# Replacements in a nanobody modelled against an HK97 gp10 family phage protein

The target was an HK97 gp10 family phage protein from Streptomonospora, possibly a single domain of it.

Target sequence: MRNHDRLTPSQQEALLREIGRTLVKAAPRNWDELTLECDALFDFSTTKATAVLDDGSTEQVSTPAEVAVKLGQLRAGMYSPGKGTWYKAVYRVTRPGRFKVHYSYDEEPSFPIPTHDHDFLVDSRVYPRDNDATPDWLRRRLAAALEAEAIAKANGN

Starting nanobody, numbered sequentially along the chain: QVQLQESGGGLVQAGGSLRLSCAASGRTSSLAWMGWFRKAPGKEREFVAAIYLGDGYRYYADSVKGRFAFSRDNAKNTVYLQMNSLKPEDTAVYYCVASDDVLDFDDPDNPDLYWGQGTQVTVSS

Computed backbone of the complex, before any changes:
């Protein structure tokens, strides 16, 4: 009962529906399919939204900041002890308003600005994973971050 | 609360036409979709047509595409379904439907849909 950060399936769906409503309201005329891609860590995330129009052309969709807030709530609320949370989400809406979402727990997130290994260590301290739930790329980043932190501490930082 | 009032049903010969009307009243300012479902004897309710009120986008089931045309009277919160080239398999009770939600309008089991009482359309050979 007393895990107030964990979302029930109904609460997750409510957030997903709010995201979908916001996307549809932001969408251009004659959109046929909307795609929202999210890559996230604890300290930062990126979102990119695109529309496929009824003529087959593609257009970027500018999303309100509330979309990122709701995705952050979703990511935090889907944390499972020892299993972490997802790094990437792909949310898709098709006419007349069906949506689907895919979460990736093990795929390395992609950001337009270079990340530091420490960014993953910060995230992993908030959303810990057991060893068997830690993909090799994450293991390497965490090891490098811990080594750099130990060096910095030894030098009086 | 939203109330929906259908009209325009009736008996028509195959190949003929009918025009259904649906007027929405009550708390209509938040409506996202209006449209039509139908229920034929022995069949599940099926989606027929819808209009997104935000941009006027019209969506049709494959079975009626090219034969049915959706229009809207913006001043009256009224939508119309012009049904042409009617076939006996179009025989059904037609329901006007509305939703505040931009999602899942084509799902007849969506509990957030507002339903009219229905109007009978009968197409004879």
């Amino acid at each position: 009962m007393r895990n107030h950060d964990r979302l029930t399936p109904s609460q997750q769906e409510a957030l997903l529906r709010e995201i979908g409503r916001t996307l549809v309201k932001a969408a251009p005329r004659n959109w046929d399919e909307l795609t929202l891609e999210c890559d996230a860590l604890f300290d930062f995330s990126t979102t990119k939204a695109t529309a496929v129009l009824d003529d087959g052309s593609t257009e970027q969709v500018s999303t309100p900041a509330e979309v990122a807030v709701k995705l952050g709530q979703l990511r935090a609320g889907m944390y499972s002890p020892g299993k972490g949370t997802w790094y990437k989400a792909v949310y898709r809406v098709t006419r007349p308003g069906r949506f689907k979402v895919h979460y990736s727990y093990d795929e390395e997130p992609s950001f337009p600005i270079p990340t530091h290994d420490h960014d993953f260590l910060v995230d992993s301290r908030v959303y810990p994973r057991d060893n068997d739930a830690t993909p090799d790329w994450l293991r390497r980043r965490l090891a490098a971050a811990l080594e750099a932190e130990a060096i910095a501490k030894a030098n009086g930082n | 609360q939203v109330q929906l009032q259908e009209s325009g049903g009736g008996l028509v010969q195959a190949g003929g036409s009918l025009r259904l009307s649906c007027a929405a009243s009550g708390r209509t300012s938040s409506l996202a979709w209006m449209g039509w479902f139908r229920k034929a004897p022995g069949k599940e309710r099926e989606f027929v047509a819808a209009i997104y009120l935000g941009d006027g986008y019209r969506y049709y089931a494959d079975s009626v595409k090219g034969r049915f045309a959706f229009s809207r009277d913006n001043a009256k919160n009224t939508v119309y379904l012009q049904m042409n080239s009617l076939k006996p398999e179009d025989t059904a009770v037609y329901y006007c439907v509305a939703s505040d939600d931009v999602l899942d309008f084509d799902d007849p089991d969506n509990p957030d849909l507002y339903w009219g009482q229905g109007t009978q359309v009968t197409v004879s050979s």

All structures and outcomes were computed, not measured, with each change judged by how a prediction model rated the interface.

## 1. Y59→W and D100→Y

The first mutant combined Y59→W in the nanobody's CDR2 with D100→Y in CDR3. Neither old residue had assignable contacts, because the starting design could not be placed reliably on the target.

The mutant scored above the starting design and became the parent. W59 rested against P96 in a target loop, while Y100 made no lasting contact. A broad indole ring suits the flat, nonpolar face of a proline and may have helped settle the complex, although an indirect contribution from Y100 could not be excluded.

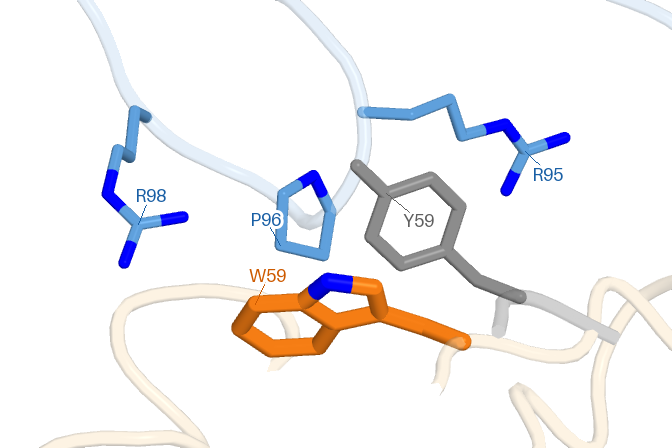
Y59→W near target R95, P96 and R98, with the old side chain in gray, the new one in orange and target residues in blue. These views use one predicted model apiece and draw its polar contacts as dashes; only those that persist from model to model count as bonds in the text.

## 2. V102→I and L103→M

Two neighbouring CDR3 residues were changed by V102→I and L103→M. In the parent, V102 lay against target helix residues R21 and V24, and L103 against target R17 and G97.

This mutant scored far below the parent and was discarded. It had no dependable binding geometry from which to read new contacts. Both replacements preserved hydrophobicity, suggesting sensitivity to side-chain shape, but either could have been responsible.

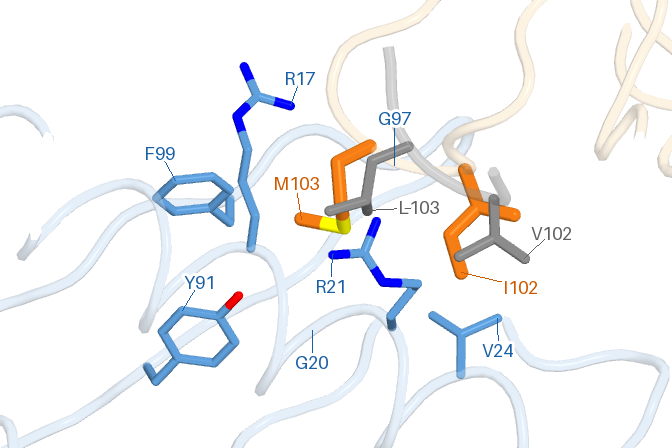
V102→I and L103→M among target R17, G20, R21, V24, G97 and F99.

## 3. D55→I, V102→I and D106→I

Here V102→I was combined with D55→I in CDR2 and D106→I in CDR3. D55 had touched target R29 and formed a salt bridge with target R95, while D106 had paired with target R98. V102 had contacted target R21 and V24.

The parent was kept, as the mutant scored far below it and could not be positioned with confidence. Isoleucine cannot balance an arginine's charge, so the loss of the salt bridges was a plausible cause. The change at 102, shared with mutant 2, was another.

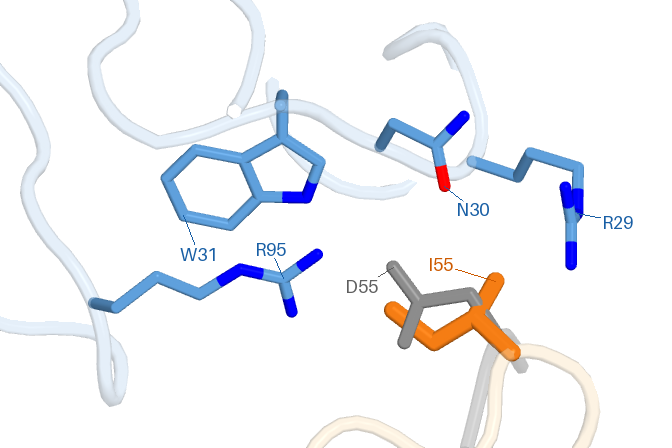
D55→I, laid onto the parent's pose, near target R29, N30, W31 and R95.

## 4. V102→I

V102→I was next made alone, adding one carbon to the side chain that touched target R21 and V24.

The mutant scored far below the parent, again without a reliable placement, and was dropped. The larger side chain may have fitted poorly against the helix in this parent's arrangement. Since this replacement was damaging by itself, mutants 2 and 3 said little about their other changes.

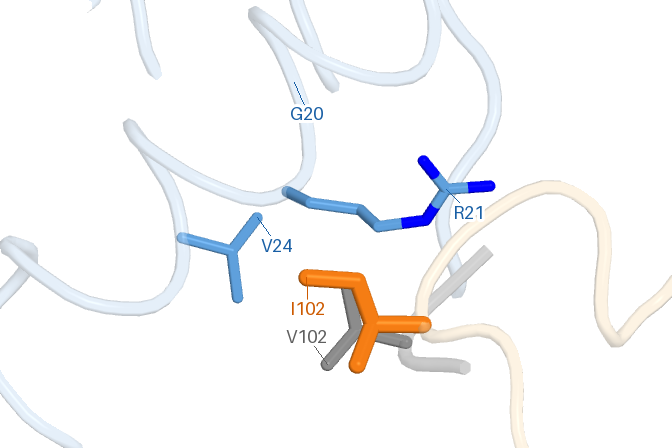
V102→I beside target G20, R21 and V24.

## 5. D55→Y and D106→W

D55→Y and D106→W put aromatic rings in place of the aspartates paired with target R95 and R98, respectively. D55 had also touched target R29.

Scoring far below the parent, the mutant was set aside, and the model found no well-defined complex. Aromatic rings can stack against arginine, but these apparently did not make up for the lost charges. With V102 unchanged, the result suggested that at least one of the aspartates mattered.

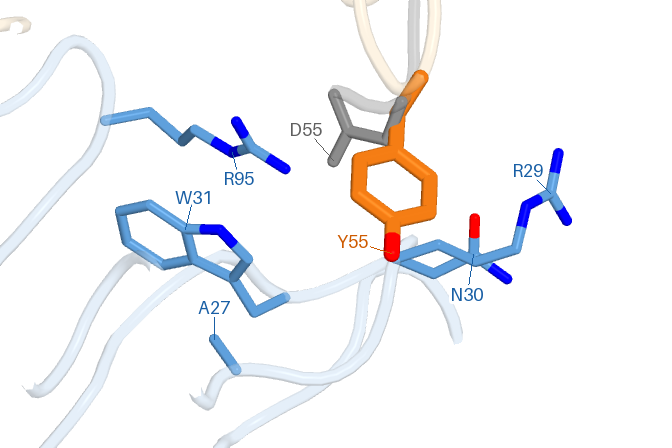
D55→Y, laid onto the parent's pose, near target A27, R29, N30, W31 and R95.

## 6. W33→E, V102→I and D107→N

This mutant joined V102→I to W33→E in CDR1 and D107→N in CDR3. W33 had leaned on target P96 and V102 on target R21 and V24, whereas D107 had no regular partner.

The combination scored above the parent, and all three replacements were carried forward. I102 now contacted target V24 and G97, while neither E33 nor N107 engaged the target consistently. The isoleucine's effect therefore depended on its surroundings. Removing the bulky W33 may have let CDR3 settle differently, but that change was not separated from D107→N.

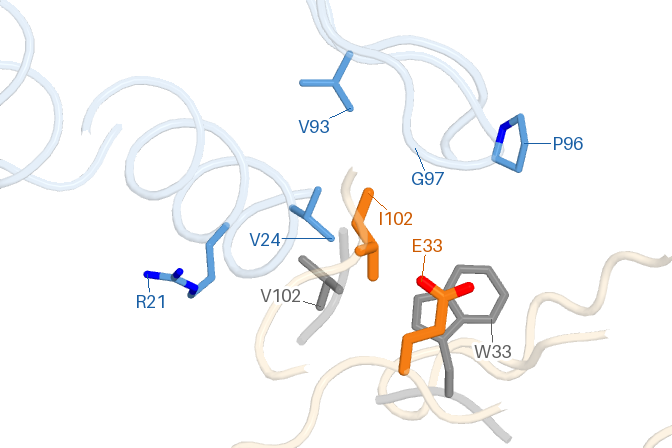
W33→E and V102→I near target R21, V24, V93, P96 and G97.

## 7. D112→Y

The single replacement D112→Y altered a CDR3 residue that only grazed target R17.

It scored above the parent, and the mutant took over that role. Y112 lay against E13 and R17 on the target helix, although the nanobody's D101 lost a salt bridge with target R21. Tyrosine probably helped by covering the long, partly nonpolar stems of these charged side chains, which the short aspartate could scarcely reach.

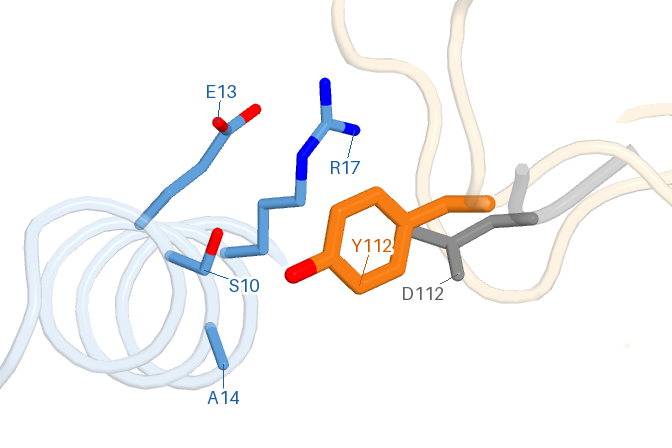
D112→Y beside target S10, E13, A14 and R17.

## 8. G54→E and D109→N

G54→E in CDR2 was paired with D109→N in CDR3. G54 had brushed target R29, and D109 had no persistent contact.

The mutant scored below the parent and was not retained. E54 only skimmed target K25, and N109 remained unengaged. Elsewhere, the nanobody's Y52 left target V24 to touch target R95 and hydrogen-bond to the backbone of target G97, while I102 lost a contact with target W31. Giving the glycine a side chain may have shifted CDR2 at the expense of nonpolar contacts, though D109→N could also have contributed.

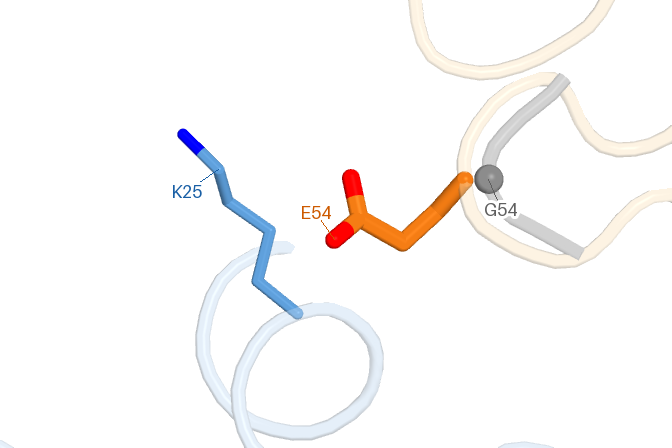
G54→E near target K25.

## 9. I102→V and D104→Y

The CDR3 reversion I102→V accompanied D104→Y. I102 had contacted target V24, W31 and G97. D104 had formed salt bridges with target R17 and R98 and a backbone-to-backbone hydrogen bond with target G97.

The mutant scored about level with the parent, which stayed in place. V102 kept only target V24. Y104 gave up the salt bridges but preserved the backbone bond, lay against target R98 and F99, and hydrogen-bonded to the F99 backbone. The nanobody's G54 and D55 gained hydrogen bonds to target R29 and N30, respectively, and D101 regained its salt bridge with target R21. Gains and losses seemed to cancel, so the charge at 104 appeared dispensable in this combination.

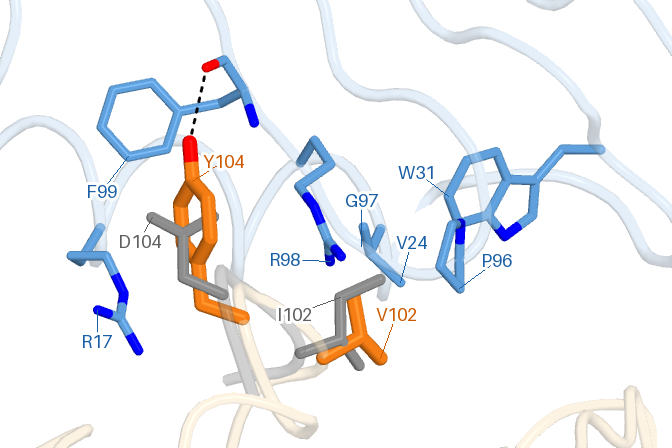
I102→V and D104→Y among target R17, V24, W31, G97, R98 and F99.

## 10. S99→A and L103→F

S99→A and L103→F were made together in CDR3. S99 had no stable contact. L103 had touched target R17, G97 and F99, with its backbone hydrogen-bonded to R17.

This pair scored above the parent and was adopted. F103 kept those interactions and also reached target G20, V93 and R98, while A99 stayed clear of the target. The phenyl ring probably filled the space between helix and strands more completely, with target G20 leaving room for it. The contacts pointed to F103, but an effect of A99 on loop shape remained possible.

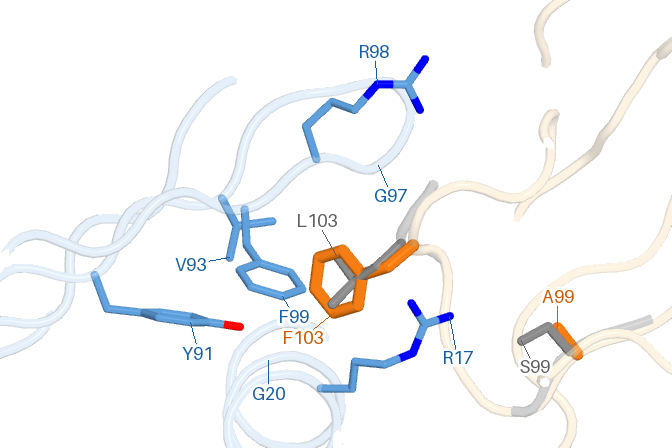
S99→A and L103→F near target R17, G20, V93, G97, R98 and F99.

## 11. S30→G, G54→A and W59→L

S30→G in CDR1 was combined with G54→A and W59→L in CDR2. S30 had no regular partner, G54 marginally touched target R29, and W59 rested on target P96.

The mutant scored far below the parent and was abandoned. G30, A54 and L59 showed much the same contacts as their predecessors, and the backbone of the nanobody's Y100 gained a hydrogen bond to target R21. However, Y52 again moved from target V24 to target R95 and G97. That shift had now accompanied both replacements of G54, suggesting that the glycine helped position CDR2. Leucine may also have covered the proline less fully than tryptophan.

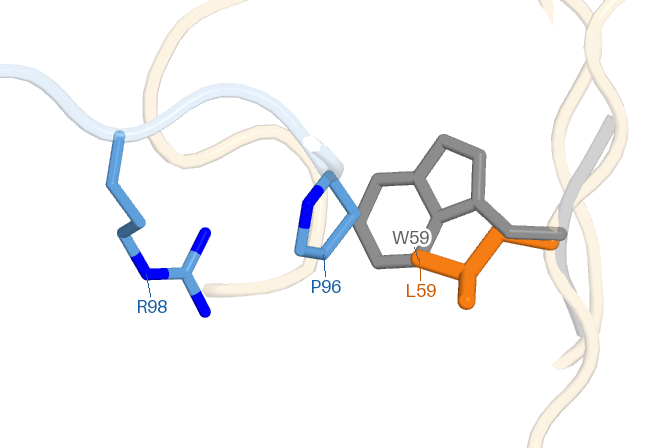
W59→L beside target P96 and R98.

## 12. I102→T

I102→T alone placed a smaller, polar side chain where isoleucine had contacted target V24, W31 and G97.

The parent survived this comparison, with the mutant scoring far below it. T102 retained only a glancing contact with target G97, and the nanobody's Y52 lost target V24. Valine, which is similar in size, had been tolerated in mutant 9, albeit in another background. The hydroxyl group was therefore the likelier problem on this nonpolar patch.

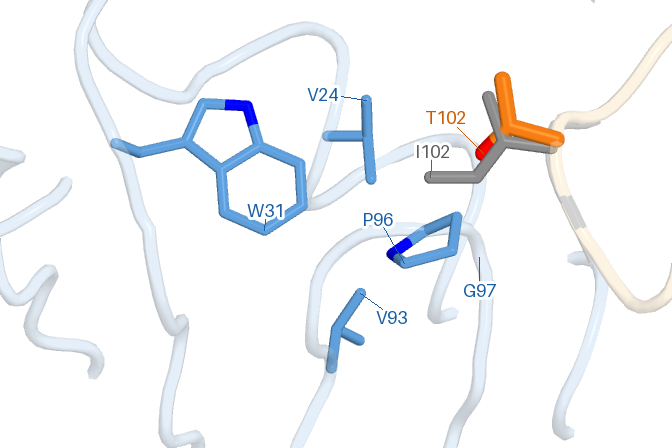
I102→T near target V24, W31, V93, P96 and G97.

## 13. F103→E, D104→W and Y112→F

CDR3 received F103→E, D104→W and Y112→F. F103 had sat among target R17, G20, V93 and G97 to F99, and Y112 against target R17. D104 had paired with target R17 and R98 and bonded to the G97 backbone, while lying close to the like charge of target E13.

The mutant scored far below the parent and was rejected, with no trustworthy placement. Putting a carboxylate into the largely nonpolar site of F103 was the most plausible cause, since an aromatic residue at 104 had been tolerated before and F112 kept its ring. None of the replacements was tested alone, however.

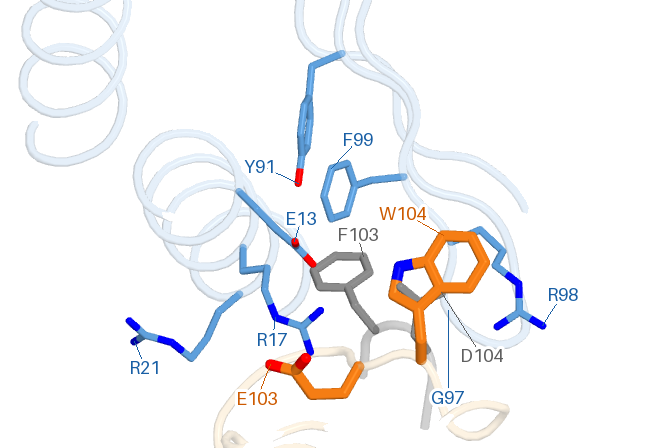
F103→E and D104→W, laid onto the parent's pose, among target E13, R17, R21, G97, R98 and F99.

## 14. D55→A, Y57→V and D101→P

D55→A and Y57→V in CDR2 were combined with D101→P in CDR3. D55 had touched target R29 and paired with target R95, and Y57 had covered target R95 and P96. D101 had formed a salt bridge with target R17 and touched target R21.

Its orientation on the target uncertain, the mutant scored far below the parent and went no further. Lost salt bridges, a missing aromatic ring and a proline constraining CDR3 were all possible causes.

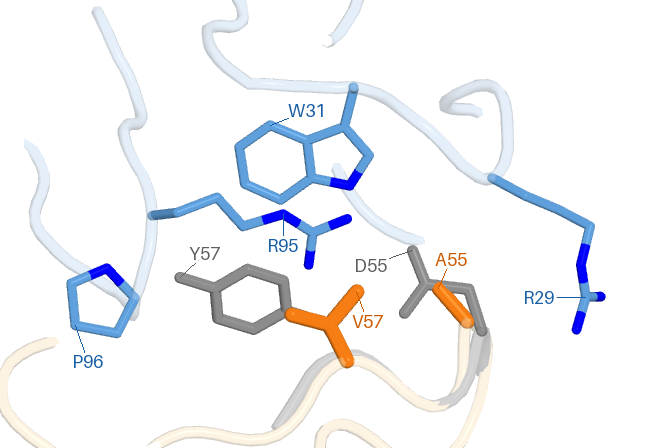
D55→A and Y57→V, laid onto the parent's pose, near target R29, W31, R95 and P96.

## 15. D55→E and Y57→S

D55→E lengthened the acidic CDR2 residue that contacted target R29 and R95. The accompanying Y57→S removed the ring lying on target R95 and P96.

The mutant scored far below the parent, which was retained. E55 preserved the salt bridge and the R29 contact, and added a hydrogen bond from its backbone to target R29. S57 hydrogen-bonded to target R95 but no longer covered P96. The nanobody's Y52 lost target V24, and D104 was no longer close to target E13. The new polar bonds apparently could not replace the aromatic contacts, although the longer glutamate may also have displaced the loop.

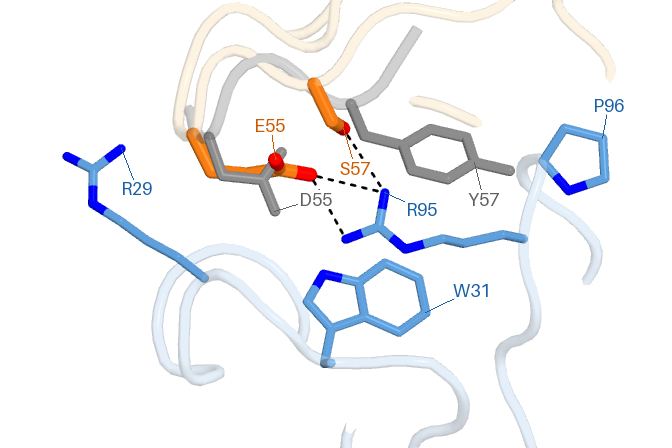
D55→E and Y57→S near target R29, W31, R95 and P96.

## The best design and what the predictions favored

Mutant 10 was the best overall, scoring far above the starting design with a confidently predicted interface. It carried W33→E, Y59→W, S99→A, D100→Y, V102→I, L103→F, D107→N and D112→Y.

Final sequence: QVQLQESGGGLVQAGGSLRLSCAASGRTSSLAEMGWFRKAPGKEREFVAAIYLGDGYRWYADSVKGRFAFSRDNAKNTVYLQMNSLKPEDTAVYYCVAAYDIFDFDNPDNPYLYWGQGTQVTVSS

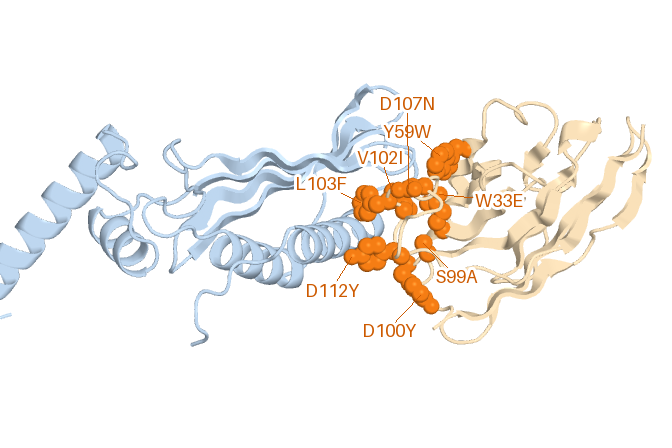
The final complex, with the target in pale blue, the nanobody in pale orange and side chains that differ from the start as orange spheres.

The predictions favored a hydrophobic centre in the nanobody's CDR3, with phenylalanine at 103 between the target's helix and strands, and an aliphatic residue at 102 against target V24. The choice between valine and isoleucine there depended on the rest of the nanobody. Aromatic residues surrounded this centre: Y52 on target V24, Y57 and W59 on target P96, and Y112 on target R17.

Acidic nanobody residues complemented the target's arginines, with D55 facing R95, D101 facing R17, D106 facing R98, and D104 reaching both R17 and R98. Their individual contributions were not isolated, and tyrosine was tolerated at 104 alongside valine at 102.

The predictions argued against polar or charged side chains at 102 and 103 and against removing the charges at 55 and 106 together. Mutants that replaced G54 or shrank Y57 or W59 also scored below their parents, though always with other changes present. New hydrogen bonds did not rescue any mutant in which Y52 lost its contact with target V24.